The target was a HEAT repeat domain-containing protein from Candidatus Micrarchaeota.

Target sequence: MSSAIGLKKDKLTAELKDADKRIKLARKGDYIALLKFIDNNSVSPEDKYSSILELLKITNSRQVGFRGLEYLISCINSKYSEEERMDRMRTMLKEIISQQLNSPMVRKAALAELETIG

Starting minibinder sequence: MLTKEQKKKIEVILFILGIGAHFLKLMKEDGESKDELKEFANDIINFYKERGISFSDLSEKAKKILEEFKKLL

This is the structural model for those sequences.
């Protein structure tokens, strides 16, 4: 009986490690797909921006979240004047944090940056 | 010495490093493993290296953040 309890714990631990490994592999694949999408010259910058903004609302990948934010910020920085950039940044960050399906990490990072820029 | 385009790149680097610092803080608060922190630090370092901006040209704030990420490697 005590040996059977130990075996159940060991099996559960192995199953949790396998599930964690699969989640990490799926997130790595999502990141690679984002990189290919960004490098796809057949997609307009406007379509890339809107698609990545929508992706950031739903992603559970930290890597996708960071790279996506980097892309959107770079777009805003290159497109808008110094006077307009902050309002565009605020609007983008607010849109990301409005979605409850976002990864808690991405939502929290967007909120922290919004608070930093005022 | 610095071109207009280089100055824009430096500004982007500062914004992105700032966000990276927010992610790093949150990862540490969530108890992410040292391997996860190292992987993220590699991502940040590679992002910086791809921009072709000399370390000496970065703001002191950006240098500080970048050094924090380098310590994780």
């Amino acid at each position: 009986m005590s040996s059977a309890i130990g075996l159940k714990k060991d099996k559960l631990t192995a199953e949790l490690k396998d599930a964690d490994k699969r989640i990490k592999l799926a997130r790595k694949g999502d990141y690679i797909a984002l990189l290919k999408f960004i490098d796809n010259n057949s997609v307009s910058p406007e379509d890339k921006y809107s698609s990545i903004l929508e992706l950031l609302k739903i992603t559970n990948s930290r890597q996708v979240g960071f790279r996506g934010l980097e892309y959107l910020i770079s777009c805003i920085n290159s497109k808008y004047s110094e006077e307009e950039r902050m309002d565009r940044m605020r609007t983008m960050l607010k849109e990301i944090i409005s979605q409850q399906l976002n990864s808690p990490m991405v939502r929290k990072a967007a909120l922290a940056e919004l608070e930093t820029i005022g | 010495m610095l071109t207009k385009e280089q100055k824009k790149k430096i500004e982007v680097i500062l914004f992105i490093l700032g966000i990276g610092a927010h992610f790093l803080k949150l990862m540490k608060e969530d108890g992410e493993s040292k391997d996860e922190l190292k992987e993220f630090a590699n991502d940040i370092i590679n992002f910086y290296k791809e921009r072709g901006i000399s370390f000496s040209d970065l703001s002191e704030k950006a240098k500080k953040i970048l050094e924090e990420f380098k310590k994780l490697l």

All structures here were predicted, and every binding outcome was computed from them rather than measured.

With p.Phe15Met and p.Gly18Arg, both in its first helix, the binder was expected to bind far more tightly. Phe15 had rested against target Ile73, Met86 and Met89; methionine kept Ile73 and Met89 and exchanged Met86 for Glu113. Where Gly18 had only grazed target Glu113, arginine formed a salt bridge with it and also reached Thr116. The new charge pair plausibly helped, although the two mutations were not tested apart. This candidate became the parent sequence.

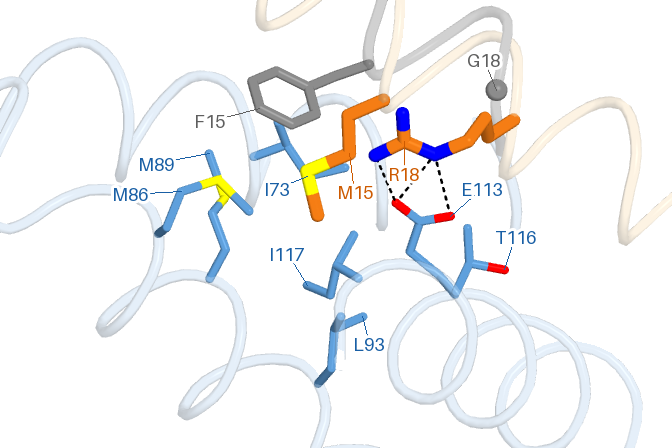
Mutations p.Phe15Met and p.Gly18Arg near target Ile73, Met89, Glu113 and Thr116, with old side chains gray, new ones orange and target residues blue. Each close-up shows one of several predicted models, with close polar atoms joined by dashes; the text goes by what most predictions agree on, which may be fewer bonds.

Once p.Phe40Val and p.Asp43Thr were introduced into the second helix, predicted binding became far weaker. Phe40 had lain against target Gln63 and Phe66, while Asp43 only skirted Gln63 and Arg67. The candidate could not be placed reliably on the target, perhaps because valine was too short to replace the aromatic ring.

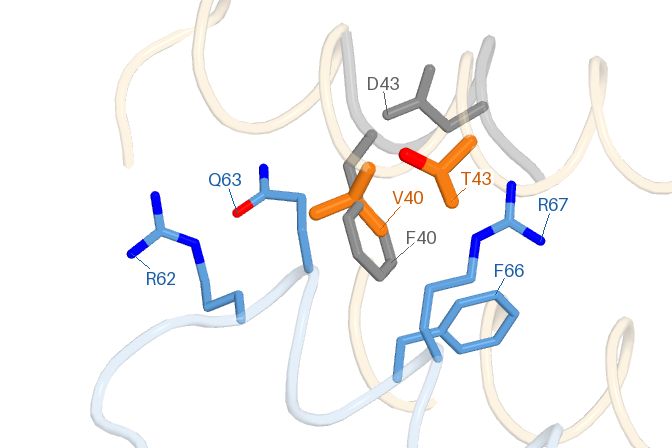
Mutations p.Phe40Val and p.Asp43Thr, laid onto the parent's pose, near target Arg62, Gln63, Phe66 and Arg67.

The candidate carrying p.Arg18Lys and p.Glu36Asp was predicted to associate far less readily than the parent sequence. Arg18 had engaged target Glu113 and Thr116, whereas Glu36, in the second helix, hardly met target Arg62. No dependable complex emerged. Lysine preserves the charge, but may have lacked the reach and hydrogen-bonding capacity of arginine.

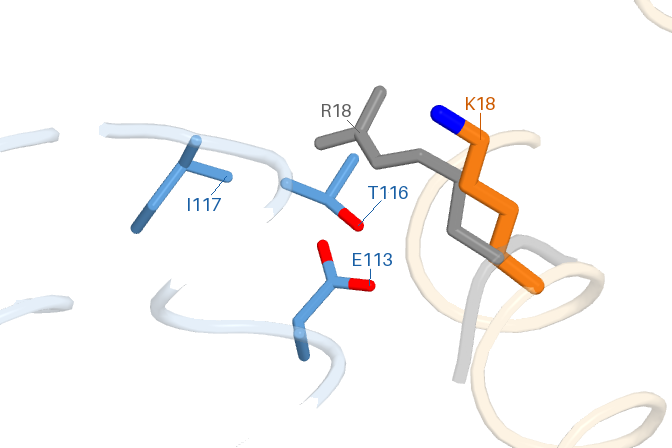
Mutation p.Arg18Lys beside target Glu113, Thr116 and Ile117.

Modelled binding with p.Arg18Lys and p.Arg51His worsened sharply. Both arginines had formed salt bridges, Arg18 with target Glu113 and Arg51, from the second helix, with target Glu70. Histidine is shorter and mostly neutral, so both pairings may have suffered, but the binding mode was too uncertain to tell.

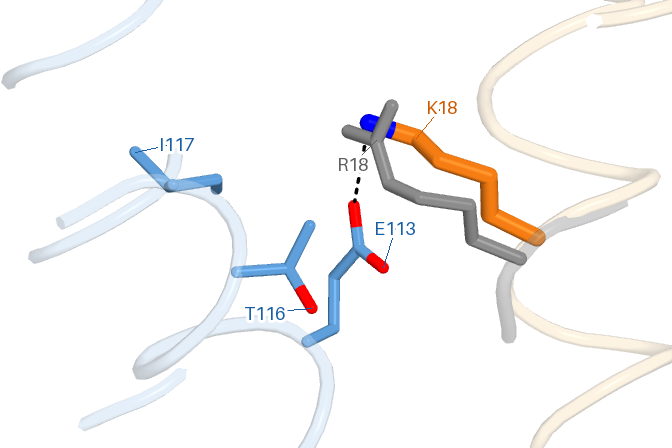
Mutation p.Arg18Lys with target Glu113, Thr116 and Ile117.

Versus the parent sequence, the candidate with p.Ile19Asn and p.Glu50Val was predicted to be much the weaker binder. First-helix Ile19 had touched target Phe66 and Glu113, and second-helix Glu50 had paired with target Arg67. No reliable arrangement was found. A polar amide beside an aromatic ring, the loss of a charge pair, or both could have been responsible.

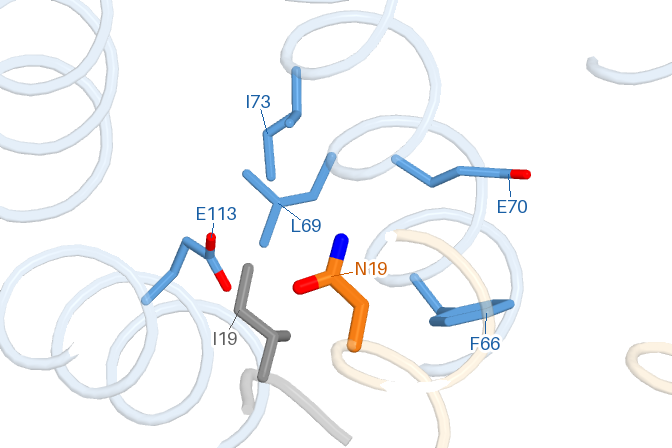
Mutation p.Ile19Asn among target Phe66, Leu69, Ile73 and Glu113.

Computation placed the candidate with p.Lys8Arg and p.Lys34Glu above the parent sequence. Early in the first helix, Arg8 retained the lysine's contact with target Asn77 and additionally settled against Arg85. Guanidinium groups can stack despite their like charge, which may explain a gain that came even as binder Glu11 lost its salt bridge to target Arg85. Position 34, in the second helix, had no lasting target contact in either form. Both mutations were carried forward.

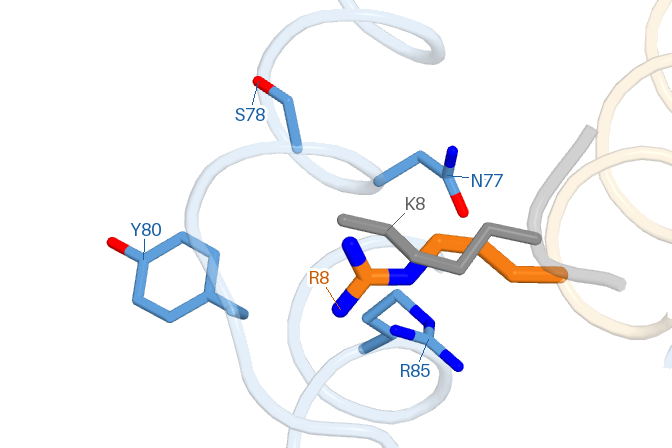
Mutation p.Lys8Arg near target Asn77, Ser78, Tyr80 and Arg85.

With p.Ile19Leu and p.Asp43Glu, the binder was expected to bind more tightly. Isoleucine had contacted target Leu69, Ile73 and Glu113 in this parent; leucine lay against the nonpolar pair Phe66 and Leu69. Asp43 had scarcely reached target Gln63, but glutamate, one methylene longer, hydrogen-bonded to it and formed a salt bridge with Arg62. Either change could have helped, and both entered the parent sequence.

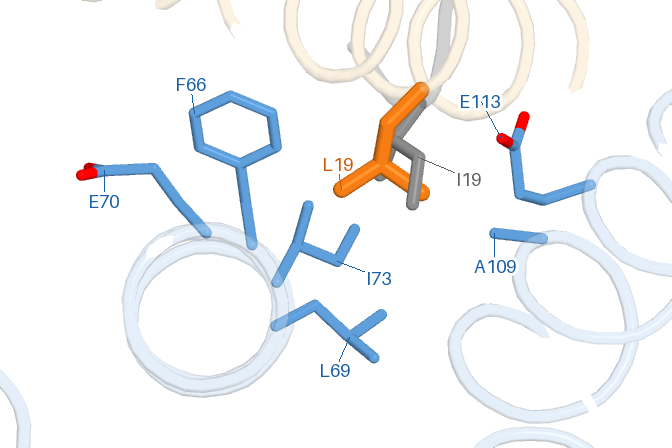
Mutation p.Ile19Leu among target Phe66, Leu69, Ile73 and Glu113.

Once p.Phe47Ile and p.Ser56Glu were introduced, predicted binding became neither tighter nor weaker. Second-helix Phe47 had leaned on target Glu70, which isoleucine only brushed, and loop position 56 made no steady contact before or after. The ring thus seemed dispensable, though small shifts elsewhere may have compensated. The parent sequence was retained.

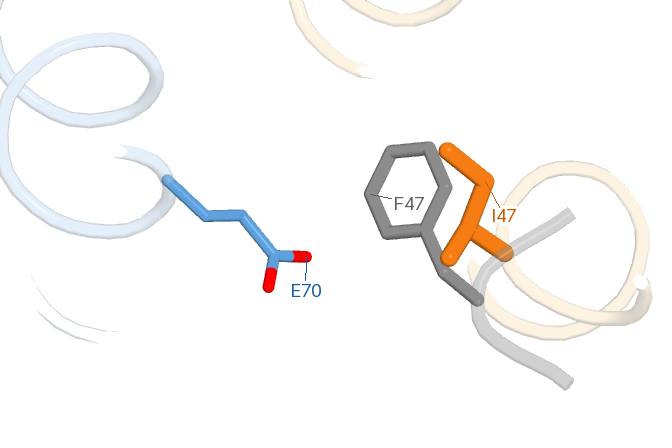
Mutation p.Phe47Ile beside target Glu70.

The candidate bearing p.Arg51Lys and p.Lys64Glu was predicted to associate about as readily as the parent sequence. Lysine gave up the salt bridge between Arg51 and target Glu70, while third-helix position 64 stayed out of the interface. That bridge apparently contributed little. Neither mutation was kept.

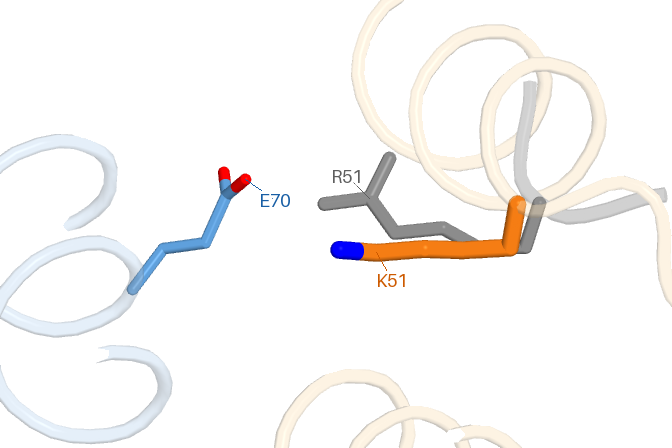
Mutation p.Arg51Lys beside target Glu70.

Computed binding with p.Ile16Val and p.Leu19Ile, both in the first helix, worsened. The smaller Val16 kept target Phe66 and Glu70 but lost Ile73, and Ile19 traded target Leu69 for Glu113. Binder Glu43 also lost its bridge to target Arg62. Poorer nonpolar packing was a likely cause.

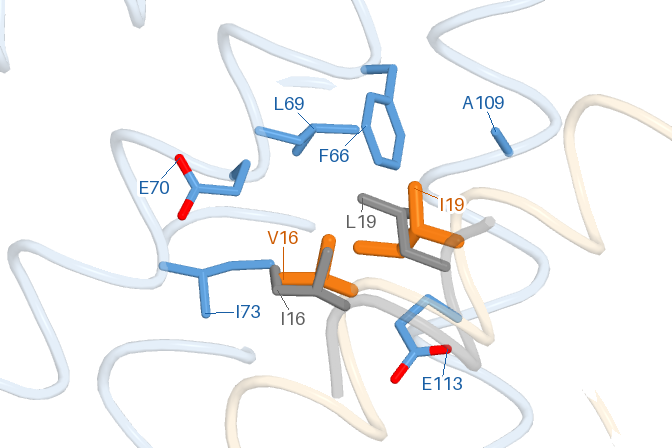
Mutations p.Ile16Val and p.Leu19Ile near target Phe66, Leu69, Glu70 and Ile73.

Compared with the parent sequence, the candidate with p.Arg18Lys and p.Glu36Ile was modelled as a far weaker binder. Arg18 had bridged to target Glu113 and touched Thr116, while Glu36 was marginal to target Arg62. No trustworthy complex resulted, as with each earlier lysine at position 18. This pointed to a need for arginine, although the exchange was never made alone.

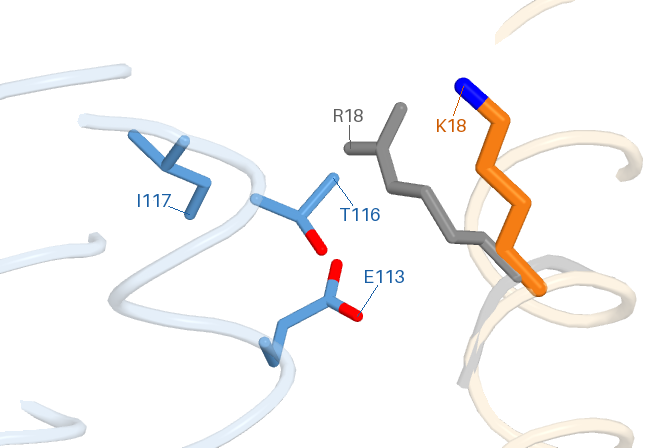
Mutation p.Arg18Lys near target Glu113, Thr116 and Ile117.

Prediction ranked the candidate with p.Arg8Gln and p.Glu36Ala far below the parent sequence. Arg8 had hydrogen-bonded to the backbone of target Asn77 and lain against Arg85; glutamine made only glancing contact with either. Position 36 remained peripheral, yet binder Phe40 and Glu43 both lost hold of target Arg62. Loosening at both sites may have added up.

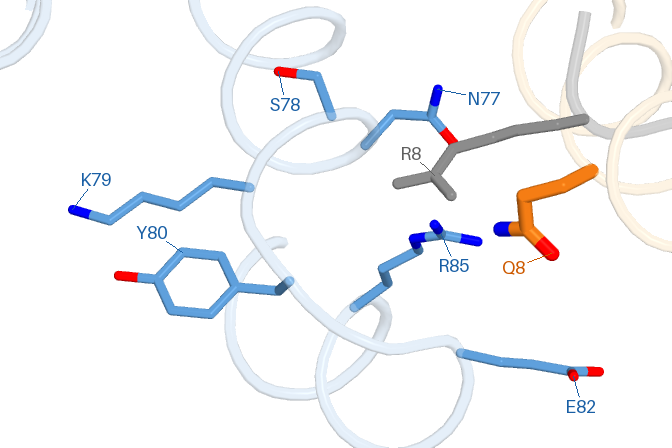
Mutation p.Arg8Gln near target Asn77, Tyr80 and Arg85.

With p.Arg8Lys and p.Phe23His, the binder was expected to bind far less tightly. First-helix Phe23 had nestled among target Arg62, Gly65, Phe66, Leu69, Met105 and Ala109, a largely nonpolar pocket probably ill suited to histidine. Lysine also put the contacts of Arg8 with target Asn77 and Arg85 at risk. The candidate found no well-defined position on the target.

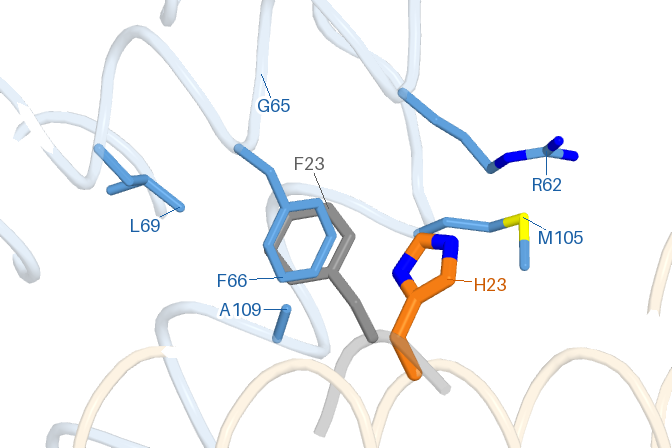
Mutation p.Phe23His among target Phe66, Leu69, Met105 and Ala109.

Once p.Leu26Asp and p.Lys61Asn were introduced, modelled binding became much weaker. First-helix Leu26 had covered target Met105, Lys108 and Ala109. Aspartate offered only a salt bridge to Lys108, and nearby binder His22 lost its hydrogen bond to target Glu113. Third-helix position 61 gave up just a faint contact with target Thr116. The charge pair seemingly could not repay the lost hydrophobic packing.

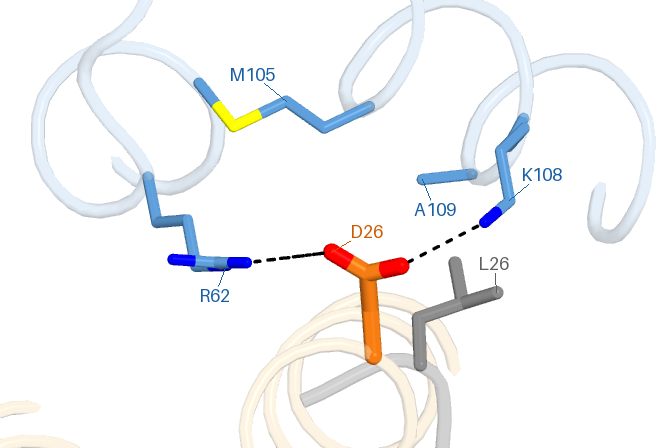
Mutation p.Leu26Asp beside target Met105, Lys108 and Ala109.

The candidate with p.Leu19Ile and p.Ser59Asn was predicted to associate less readily than the parent sequence. Isoleucine again kept target Phe66 but met Glu113 in place of Leu69. Since loop position 59 had no persistent contact in either form, the branching of residue 19 was the likelier cause.

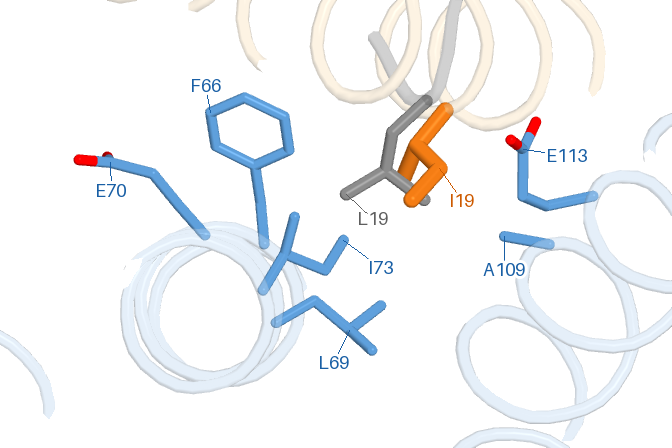
Mutation p.Leu19Ile among target Phe66, Leu69 and Glu113.

Predicted binding with p.Leu19Gly and p.Phe23Lys worsened greatly. Leu19 and Phe23 had together covered target Phe66 and Leu69. Glycine removed one side chain and lysine replaced the other with a charged one, which probably left that nonpolar surface without a suitable partner. No credible complex was obtained.

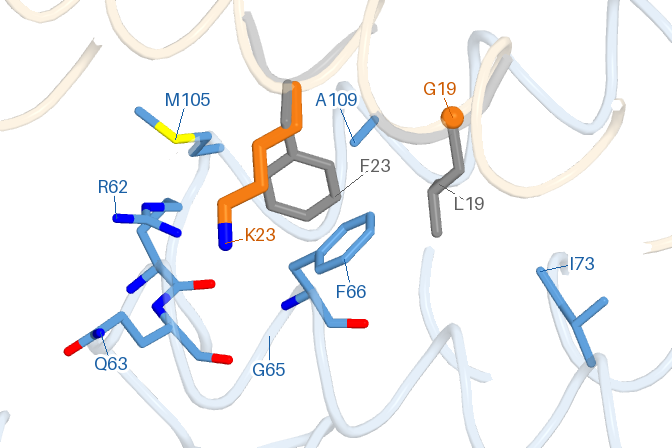
Mutations p.Leu19Gly and p.Phe23Lys, laid onto the parent's pose, near target Arg62, Phe66, Met105 and Ala109.

Against the parent sequence, the candidate with p.Leu26Pro and p.Glu39Asp was computed to be by far the weaker binder. Proline kept target Met105 but lost Lys108 and Ala109, and the shorter Asp39, in the second helix, lost a hydrogen bond to target Gln63. Distant binder residues Arg8 and Val12 also lost contacts with target Asn77, consistent with proline disturbing the first helix.

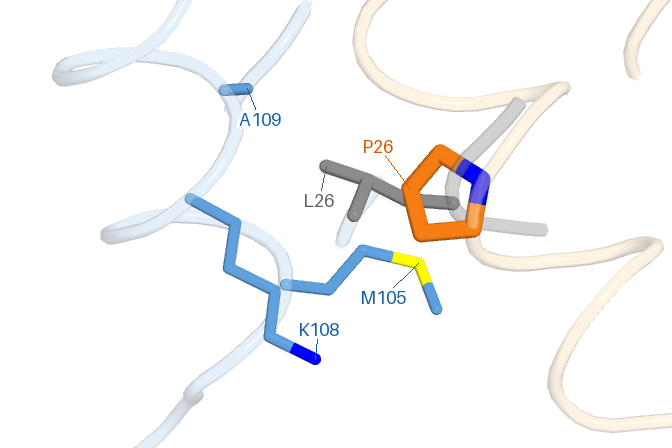
Mutation p.Leu26Pro beside target Met105, Lys108 and Ala109.

Modelling placed the candidate with p.Arg8Tyr and p.Leu19Ile below the parent sequence. Tyrosine still rested on target Arg85, now without the like charge, but forfeited the hydrogen bond to the Asn77 backbone. Ile19 once more exchanged target Leu69 for Glu113. Because that mutation had accompanied similar declines before, the share owed to tyrosine remained unclear.

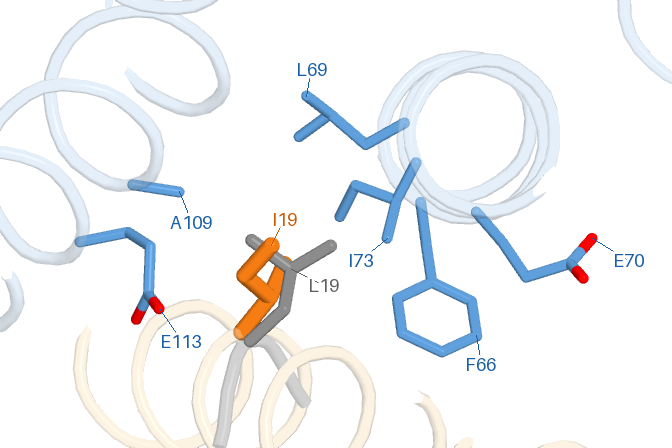
Mutation p.Leu19Ile near target Phe66, Leu69, Ile73 and Glu113.

The best design overall carried p.Lys8Arg, p.Phe15Met, p.Gly18Arg, p.Ile19Leu, p.Lys34Glu and p.Asp43Glu. Its interface was modelled with confidence, and it was predicted to bind far better than the starting minibinder.

Final minibinder sequence: MLTKEQKRKIEVILMILRLGAHFLKLMKEDGESEDELKEFANEIINFYKERGISFSDLSEKAKKILEEFKKLL

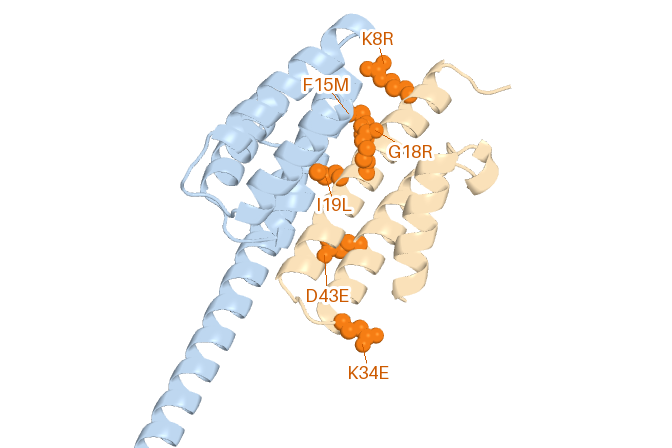
The whole final complex, with the target pale blue, the binder pale orange and the side chains that differ from the start as orange spheres.

The predictions favored a binder whose first helix laid nonpolar side chains along the target: Met15 and Ile16 against target Ile73, Leu19 and Phe23 against target Phe66 and Leu69, and Leu26 against target Met105 and Ala109. Second-helix Phe40 added further cover for target Phe66. Around this core they favored long charged side chains, with Arg18 at target Glu113, Arg8 at target Asn77 and Arg85, and Glu43 at target Arg62 and Gln63. Binder positions 47 and 51 tolerated isoleucine and lysine, respectively. Since mutations always came in pairs, each preference remained an inference, but the predictions argued against lysine at binder position 18, glutamine at 8, valine at 40, isoleucine or glycine in place of Leu19, polar or charged side chains at 19, 23 and 26, and proline at 26.